# Side-chain swaps in a nanobody against a hemerythrin-like protein

The target is a hemerythrin-like domain-containing protein from the Bacteroidota/Chlorobiota group.

Target sequence, numbered sequentially: MKHFNWKKIYDTGIVEIDKQHRHLFEIANAFYDELFSETSVPDNKKIFKILENLKDFSEFHCKYEKKIYPSEIVQQFFNIENMLVERIEELKDLYKSNNIIVLYGFAEFLRKWLLKHILILNAKDFKELLKKETFSLSCN

Starting nanobody, also numbered sequentially: QVQLVESGGGLVRTGGSLRLSCAASGSIFTFYNVKWYRQAPGLQREWIATISFRDSVSYASSVEGRFTGSRENEETVYLYLNNLEPEDTAVYYCEVWVTATARNYWGQGTQVTVSS

Folding the sequences together gives this model.
Amino acid sequence: MKHFNWKKIYDTGIVEIDKQHRHLFEIANAFYDELFSETSVPDNKKIFKILENLKDFSEFHCKYEKKIYPSEIVQQFFNIENMLVERIEELKDLYKSNNIIVLYGFAEFLRKWLLKHILILNAKDFKELLKKETFSLSCN
Amino acid sequence: QVQLVESGGGLVRTGGSLRLSCAASGSIFTFYNVKWYRQAPGLQREWIATISFRDSVSYASSVEGRFTGSRENEETVYLYLNNLEPEDTAVYYCEVWVTATARNYWGQGTQVTVSS
């Protein structure tokens, strides 16, 4: 049974965003599967590979969302994405001592981050803010 | 399951060029990095390039400036081999680490032979 199941209410209606959000779920499920495996202890190499994929994809996803939602006010809603990358780097440093408790702490952070990120894009307040913003899409 | 198939190898003279391709079952290259490796007889497999799903490419120093990687689409990547030298003779492999299965997937390889 997967730890994160896609629900129709998560769809934004923007095909590329929805594809990227589903991929975030795929990475999160892989992290949880490795961490909470009933048959083995977590494999450090797999954990680091999953974390690198999560970091790399999150950076890509954040940049893509900033292009889709160019308003500076709207982009403040996405500043928490930088916190994910920073937390992954912090986790990689802390986990060098093989302290599994830091992995469990990150698992809880990741769950909250992921669900908050997806739900905020579908909130009525966010959608109303988008309707008020009229910015050029040509920003770098 | 993920299947990768390399093609485009062959026999070329020193200074020649080849285009290798790596084709995948399904659209896995949409969000996954593709790595190229090569293995000369009797040697260990050597990483030579990584083609990011973001379309950026990194290279080993031994091939930088001569080899160029690109992603064509969600199913196909290329590696352009230019200014080939006899030392480039090897079997070339593509590889993807798939997060969902936590596994490496390799193609069968394509032979590149560079004659003097």
């Amino acid at each position: 049974m997967k730890h994160f199941n896609w629900k129709k209410i998560y769809d934004t209606g923007i095909v590329e965003i929805d594809k990227q959000h589903r991929h975030l779920f795929e990475i999160a499920n892989a992290f949880y599967d490795e961490l909470f495996s009933e048959t083995s202890v977590p494999d450090n190499k797999k954990i680091f590979k999953i974390l690198e994929n999560l970091k790399d994809f999150s950076e890509f996803h954040c940049k893509y969302e900033k292009k889709i939602y160019p308003s500076e006010i709207v982009q403040q809603f996405f500043n928490i994405e930088n916190m994910l990358v920073e937390r992954i780097e912090e986790l990689k440093d802390l986990y060098k001592s093989n302290n599994i408790i830091v992995l469990y702490g990150f698992a809880e952070f990741l769950r909250k981050w992921l669900l908050k990120h997806i739900l905020i894009l579908n909130a009525k307040d966010f959608k109303e803010l988008l309707k008020k913003e009229t910015f050029s899409l040509s920003c770098n | 399951q993920v299947q990768l198939v390399e093609s485009g190898g062959g026999l070329v003279r020193t200074g020649g060029s080849l285009r290798l391709s790596c084709a995948a079952s399904g659209s896995i290259f949409t969000f996954y990095n593709v790595k190229w490796y090569r293995q000369a007889p009797g040697l260990q497999r050597e990483w030579i390039a990584t083609i990011s799903f973001r379309d950026s490419v990194s290279y080993a120093s031994s091939v930088e400036g001569r080899f160029t990687g690109s992603r064509e689409n969600e199913e196909t990547v290329y590696l352009y081999l230019n200014n080939l030298e006899p030392e480039d003779t090897a079997v070339y492999y593509c590889e993807v680490w798939v997060t969902a299965t936590a596994r490496n997937y390799w193609g069968q390889g394509t032979q590149v032979t560079v004659s003097s």

All structures and binding effects here are computed rather than measured, and they may be mistaken.

Design 1. The binder takes two swaps, tyrosine 32 to phenylalanine in CDR1 and tryptophan 97 to methionine in CDR3. Tyr32 lies against the target's His23 and hydrogen-bonds to its Glu26, while Trp97 rests on the target's Lys49, Ile50 and Asn53. The sequence containing both swaps is predicted to bind much more loosely, so the starting design remains the current lead. No reliable pose emerges. The loss of a hydroxyl, of a broad ring, or of both could be responsible.

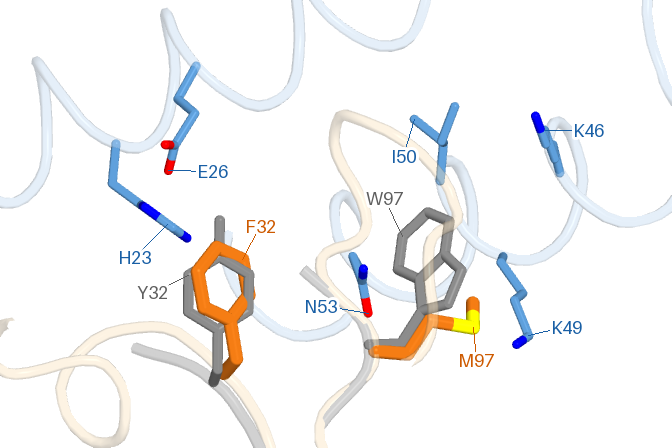
Tyrosine 32 to phenylalanine and tryptophan 97 to methionine, laid onto the earlier pose near target His23, Glu26, Lys49, Ile50 and Asn53, with old side chains gray, new ones orange and target residues blue. Throughout, dashed lines are the polar contacts of just the one model drawn; only those that persist from model to model count as bonds in the text.

Design 2. The swaps, both in CDR3, are tryptophan 97 to leucine and asparagine 104 to tyrosine. Trp97 covers the target's Lys49, Ile50 and Asn53, whereas Asn104 only grazes Lys49. This variant is expected to lose a great deal of affinity and is set aside. Its placement on the target is uncertain. Leucine may be a poor substitute for the flat indole ring, though Tyr104 could also contribute.

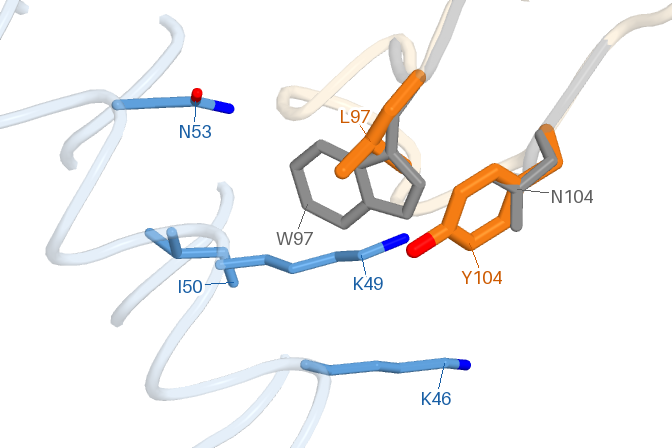
Tryptophan 97 to leucine and asparagine 104 to tyrosine, laid onto the earlier pose near target Lys46, Lys49, Ile50 and Asn53.

Design 3. The only swap is threonine 99 to glycine in CDR3. Thr99 touches the target's Ile27 and hydrogen-bonds to its Asn53. The variant is predicted to bind worse, and the current lead stands. The model cannot place it with confidence. Glycine offers no side chain and makes a loop more flexible, so the cost may come from lost contact or a less ordered CDR3.

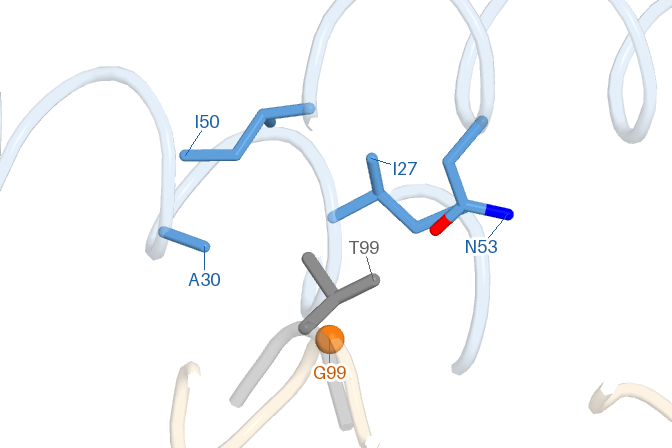
Threonine 99 to glycine, with target Ile27, Ala30, Ile50 and Asn53.

Design 4. The binder is altered by phenylalanine 31 to tyrosine in CDR1 and phenylalanine 53 to lysine in CDR2. Both original rings meet the target's Phe57 and Phe60, and Phe31 also reaches its Lys19, Gln20 and His23. The modelled grip is thereby greatly loosened, and neither swap is kept. There is no dependable pose to inspect. Bringing a hydroxyl and a charge into an aromatic cluster is plausibly costly, but their effects cannot be separated.

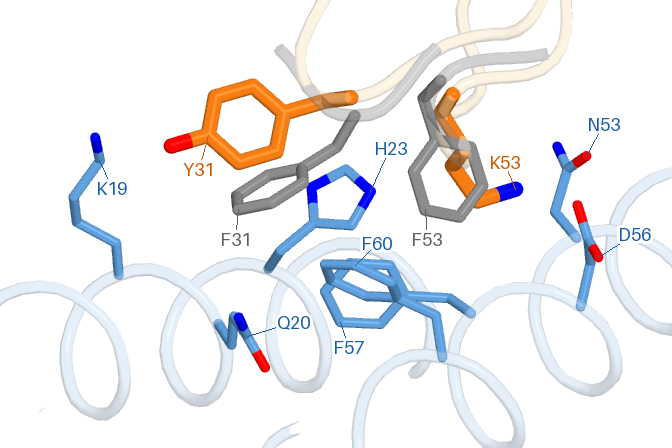
Phenylalanine 31 to tyrosine and phenylalanine 53 to lysine, laid onto the earlier pose near target Lys19, Gln20, His23, Phe57 and Phe60.

Design 5. The swap is lysine 35 to asparagine, at the end of CDR1, where the lysine makes no lasting contact with the target. The computed effect on binding is favorable, and this design becomes the current lead. Asn35 makes no lasting contact either, so the contacts do not explain the gain. The shorter, neutral side chain may act indirectly on the neighboring loops.

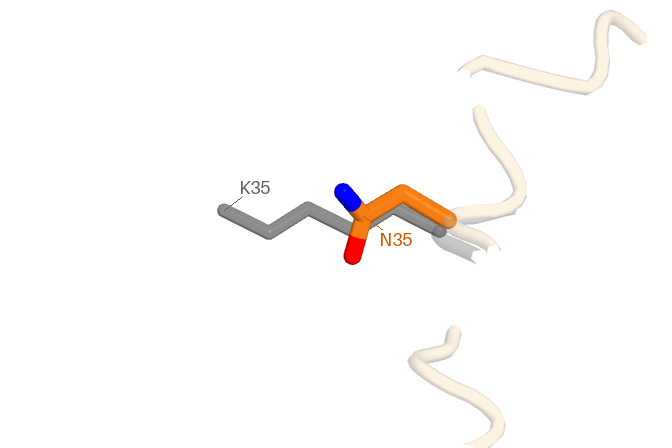
Lysine 35 to asparagine, with no target residue close enough to be drawn.

Design 6. The swaps are tyrosine 32 to arginine and asparagine 33 to proline, both in CDR1. In the current lead, Tyr32 leans on the target's His23, and Asn33 has no steady partner on the target. The sequence containing this pair is predicted to bind far more loosely and is dropped. No trustworthy pose is found. Proline restricts the backbone and might distort the loop, but either swap could be the cause.

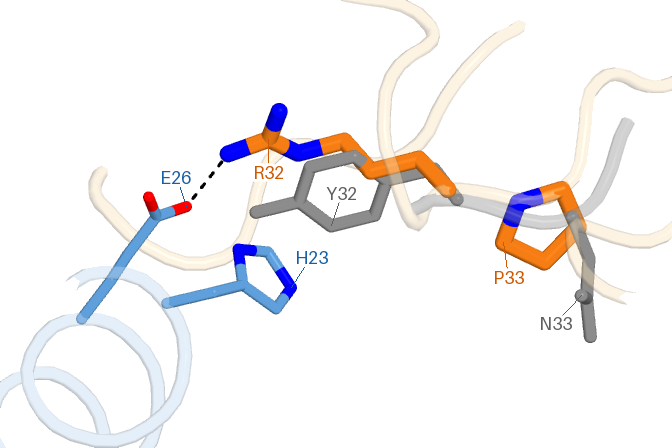
Tyrosine 32 to arginine and asparagine 33 to proline, with target His23 and Glu26.

Design 7. CDR3 takes tryptophan 97 to phenylalanine and alanine 100 to serine. Here Trp97 contacts the target's Lys49 and Ile50, and Ala100 its Glu26. The variant is expected to lose affinity, leaving the current lead in place. Phe97 and Ser100 keep the same partners, so the contacts give no clear reason. A smaller ring may simply cover less surface.

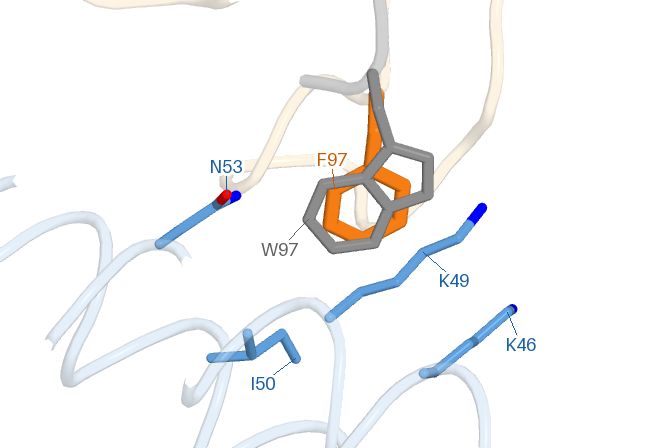
Tryptophan 97 to phenylalanine, with target Lys46, Lys49, Ile50 and Asn53.

Design 8. The swaps are asparagine 33 to proline and threonine 99 to valine. Asn33 has no steady target contact, while Thr99 sits against the target's Ile27 and Ile50 and hydrogen-bonds to its Asn53. This variant binds worse in the prediction and is not carried forward. Pro33 likewise makes no steady contact, and Val99 lies against the target's Glu26 and Ile27, without the hydrogen bond. The binder's Arg54 also loses a hydrogen bond to the backbone of target Asp56. That distant change suggests a shift in seating, which either swap could produce.

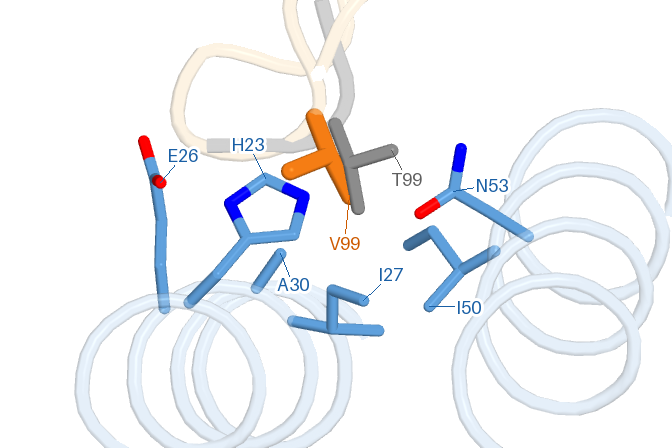
Threonine 99 to valine, with target Glu26, Ile27, Ile50 and Asn53.

Design 9. The binder is altered by phenylalanine 53 to tyrosine and threonine 99 to valine. Phe53 meets the target's Phe57 and Phe60, and Thr99 touches its Ile27 and Ile50 and hydrogen-bonds to its Asn53. The predicted grip is thereby tightened, and both swaps join Asn35 in the current lead. Tyr53 preserves the aromatic contacts, while Val99 fits against the target's Glu26, Ile27 and Asn53. Valine has nearly the shape of threonine, so the hydroxyl at 99 appears dispensable here, though neither swap can be credited alone.

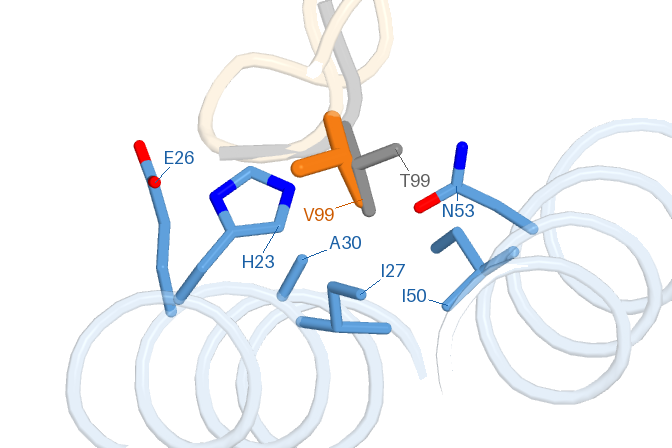
Threonine 99 to valine, with target His23, Glu26, Ile27, Ile50 and Asn53.

Design 10. CDR2 takes tyrosine 53 to phenylalanine and arginine 54 to tyrosine. Tyr53 rests on the target's Phe57 and Phe60, and Arg54 on Phe60. The computed effect on binding is strongly unfavorable, so the current lead stays. Both new residues retain those partners, but the binder's Phe31 loses touch with target Phe60. A rigid ring at 54 may crowd the cluster, or the missing hydroxyl at 53 may matter.

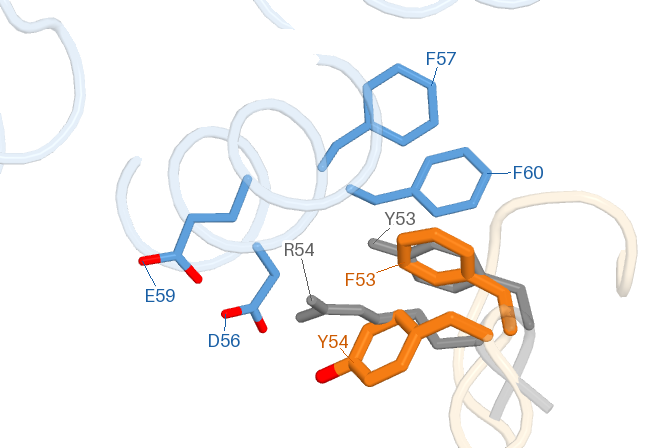
Tyrosine 53 to phenylalanine and arginine 54 to tyrosine, with target Asp56, Phe57, Glu59 and Phe60.

Design 11. The swaps are tyrosine 32 to tryptophan and valine 99 to leucine. Tyr32 touches the target's His23, and Val99 its Glu26, Ile27 and Asn53. The sequence containing them is predicted to bind much more loosely, and both are discarded. The pose is unresolved. Each swap adds bulk facing the same target helix, so crowding is a reasonable guess.

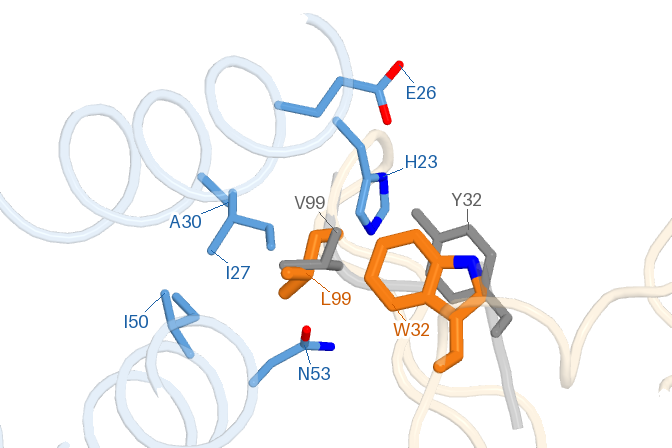
Tyrosine 32 to tryptophan and valine 99 to leucine, with target His23, Glu26, Ile27 and Asn53.

Design 12. Tryptophan 97 to phenylalanine is made alone. Trp97 spans the target's Lys49, Ile50 and Asn53. The variant is expected to lose affinity, and tryptophan stays. Phe97 reaches only Lys49, and a new hydrogen bond from the binder's Asn104 to that lysine does not appear to compensate. This isolated swap suggests that the breadth of the indole matters, in keeping with the methionine and leucine variants.

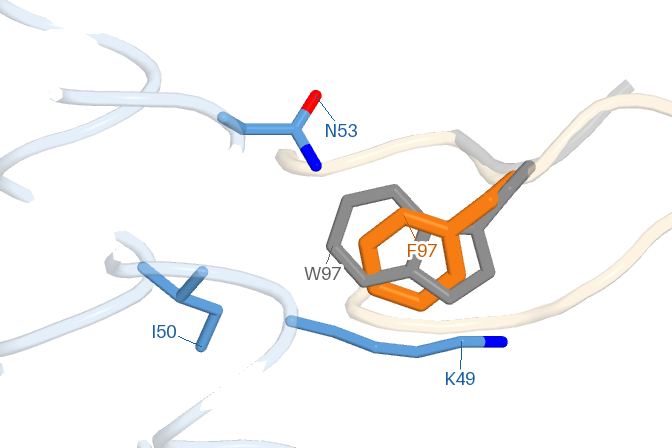
Tryptophan 97 to phenylalanine, with target Lys49, Ile50 and Asn53.

Design 13. The swaps are tyrosine 32 to arginine and arginine 54 to serine. Tyr32 contacts the target's His23, and Arg54 its Phe60. The variant is predicted to bind better and becomes the current lead. Arg32 forms a salt bridge with the target's Glu26, and Ser54 still touches Phe60. The charge pairing is a plausible source of the gain, although the smaller residue at 54 may also help. Arginine is evidently acceptable at 32 in this setting, which casts suspicion on the proline in design 6.

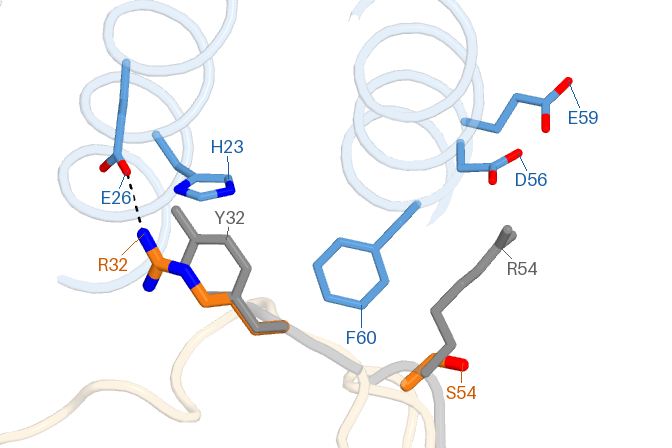
Tyrosine 32 to arginine and arginine 54 to serine, with target His23, Glu26, Asp56, Glu59 and Phe60.

Design 14. The binder is altered by asparagine 33 to proline and alanine 100 to serine. Asn33 makes no steady target contact, and Ala100 lies against the target's Glu26. The modelled grip is thereby loosened considerably, and the current lead is retained. Both positions keep their contact patterns, and the binder's Tyr53 gains a contact with target Asp56, none of which explains the loss. Backbone strain from proline is possible, but serine cannot be ruled out.

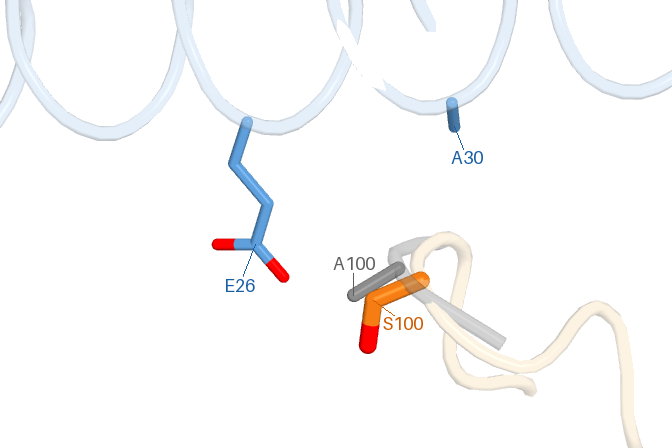
Alanine 100 to serine, with target Glu26 and Ala30.

Design 15. The current lead takes tryptophan 97 to phenylalanine and alanine 100 to serine. Trp97 covers the target's Lys49, Ile50 and Asn53, and Ala100 touches its Glu26. The computed effect on binding is unfavorable, and neither swap is adopted. Ser100 adds a hydrogen bond to Glu26, but Phe97 no longer reaches Ile50. As in design 12, reduced coverage at 97 is a likely cost.

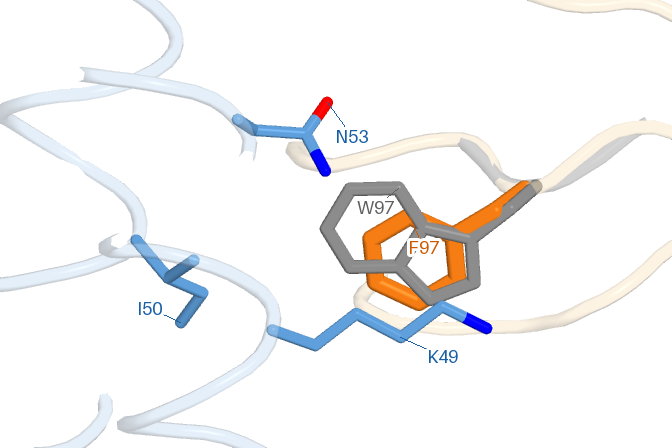
Tryptophan 97 to phenylalanine, with target Lys49, Ile50 and Asn53.

The best overall is design 13, predicted to bind far better than the start, with moderate confidence in its modelled interface. It carries tyrosine 32 to arginine, lysine 35 to asparagine, phenylalanine 53 to tyrosine, arginine 54 to serine and threonine 99 to valine.

Final sequence: QVQLVESGGGLVRTGGSLRLSCAASGSIFTFRNVNWYRQAPGLQREWIATISYSDSVSYASSVEGRFTGSRENEETVYLYLNNLEPEDTAVYYCEVWVVATARNYWGQGTQVTVSS

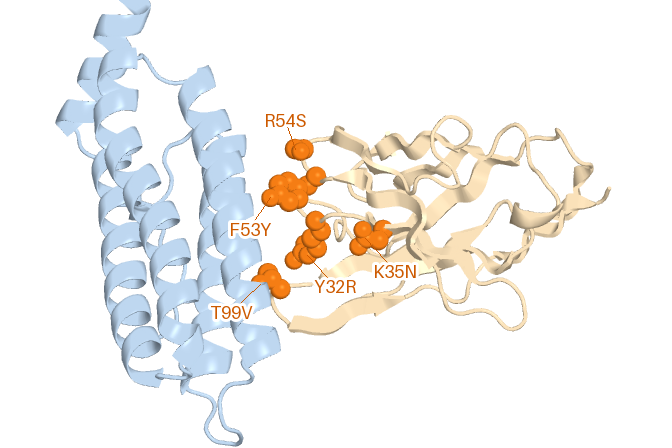
The whole final complex, with the target pale blue, the binder pale orange and side chains that differ from the start as orange spheres.

The predictions favor a binder that lays aromatic rings across this target's helices. In the final model, the binder's Phe31 and Tyr53 share the target's Phe57 and Phe60, with Tyr53 also hydrogen-bonding to the backbone of Asp56 and Phe57. Binder position 97 favors tryptophan over the target's Lys49, Ile50 and Asn53, and position 99 suits a compact, branched residue beside target Ile27. Opposite charges complete the site, with binder Arg32 meeting target Glu26 and the framework's Glu74 meeting target Lys19. Small residues serve at binder positions 54 and 100, and asparagine is preferred to lysine at 35.

The clearest things to avoid in the binder are a smaller side chain at 97 and glycine at 99. The predictions also disfavor designs with proline at 33, serine at 100, lysine at 53, tyrosine at 31, 54 or 104, phenylalanine or tryptophan at 32, or leucine at 99, though each of these appears only alongside another swap.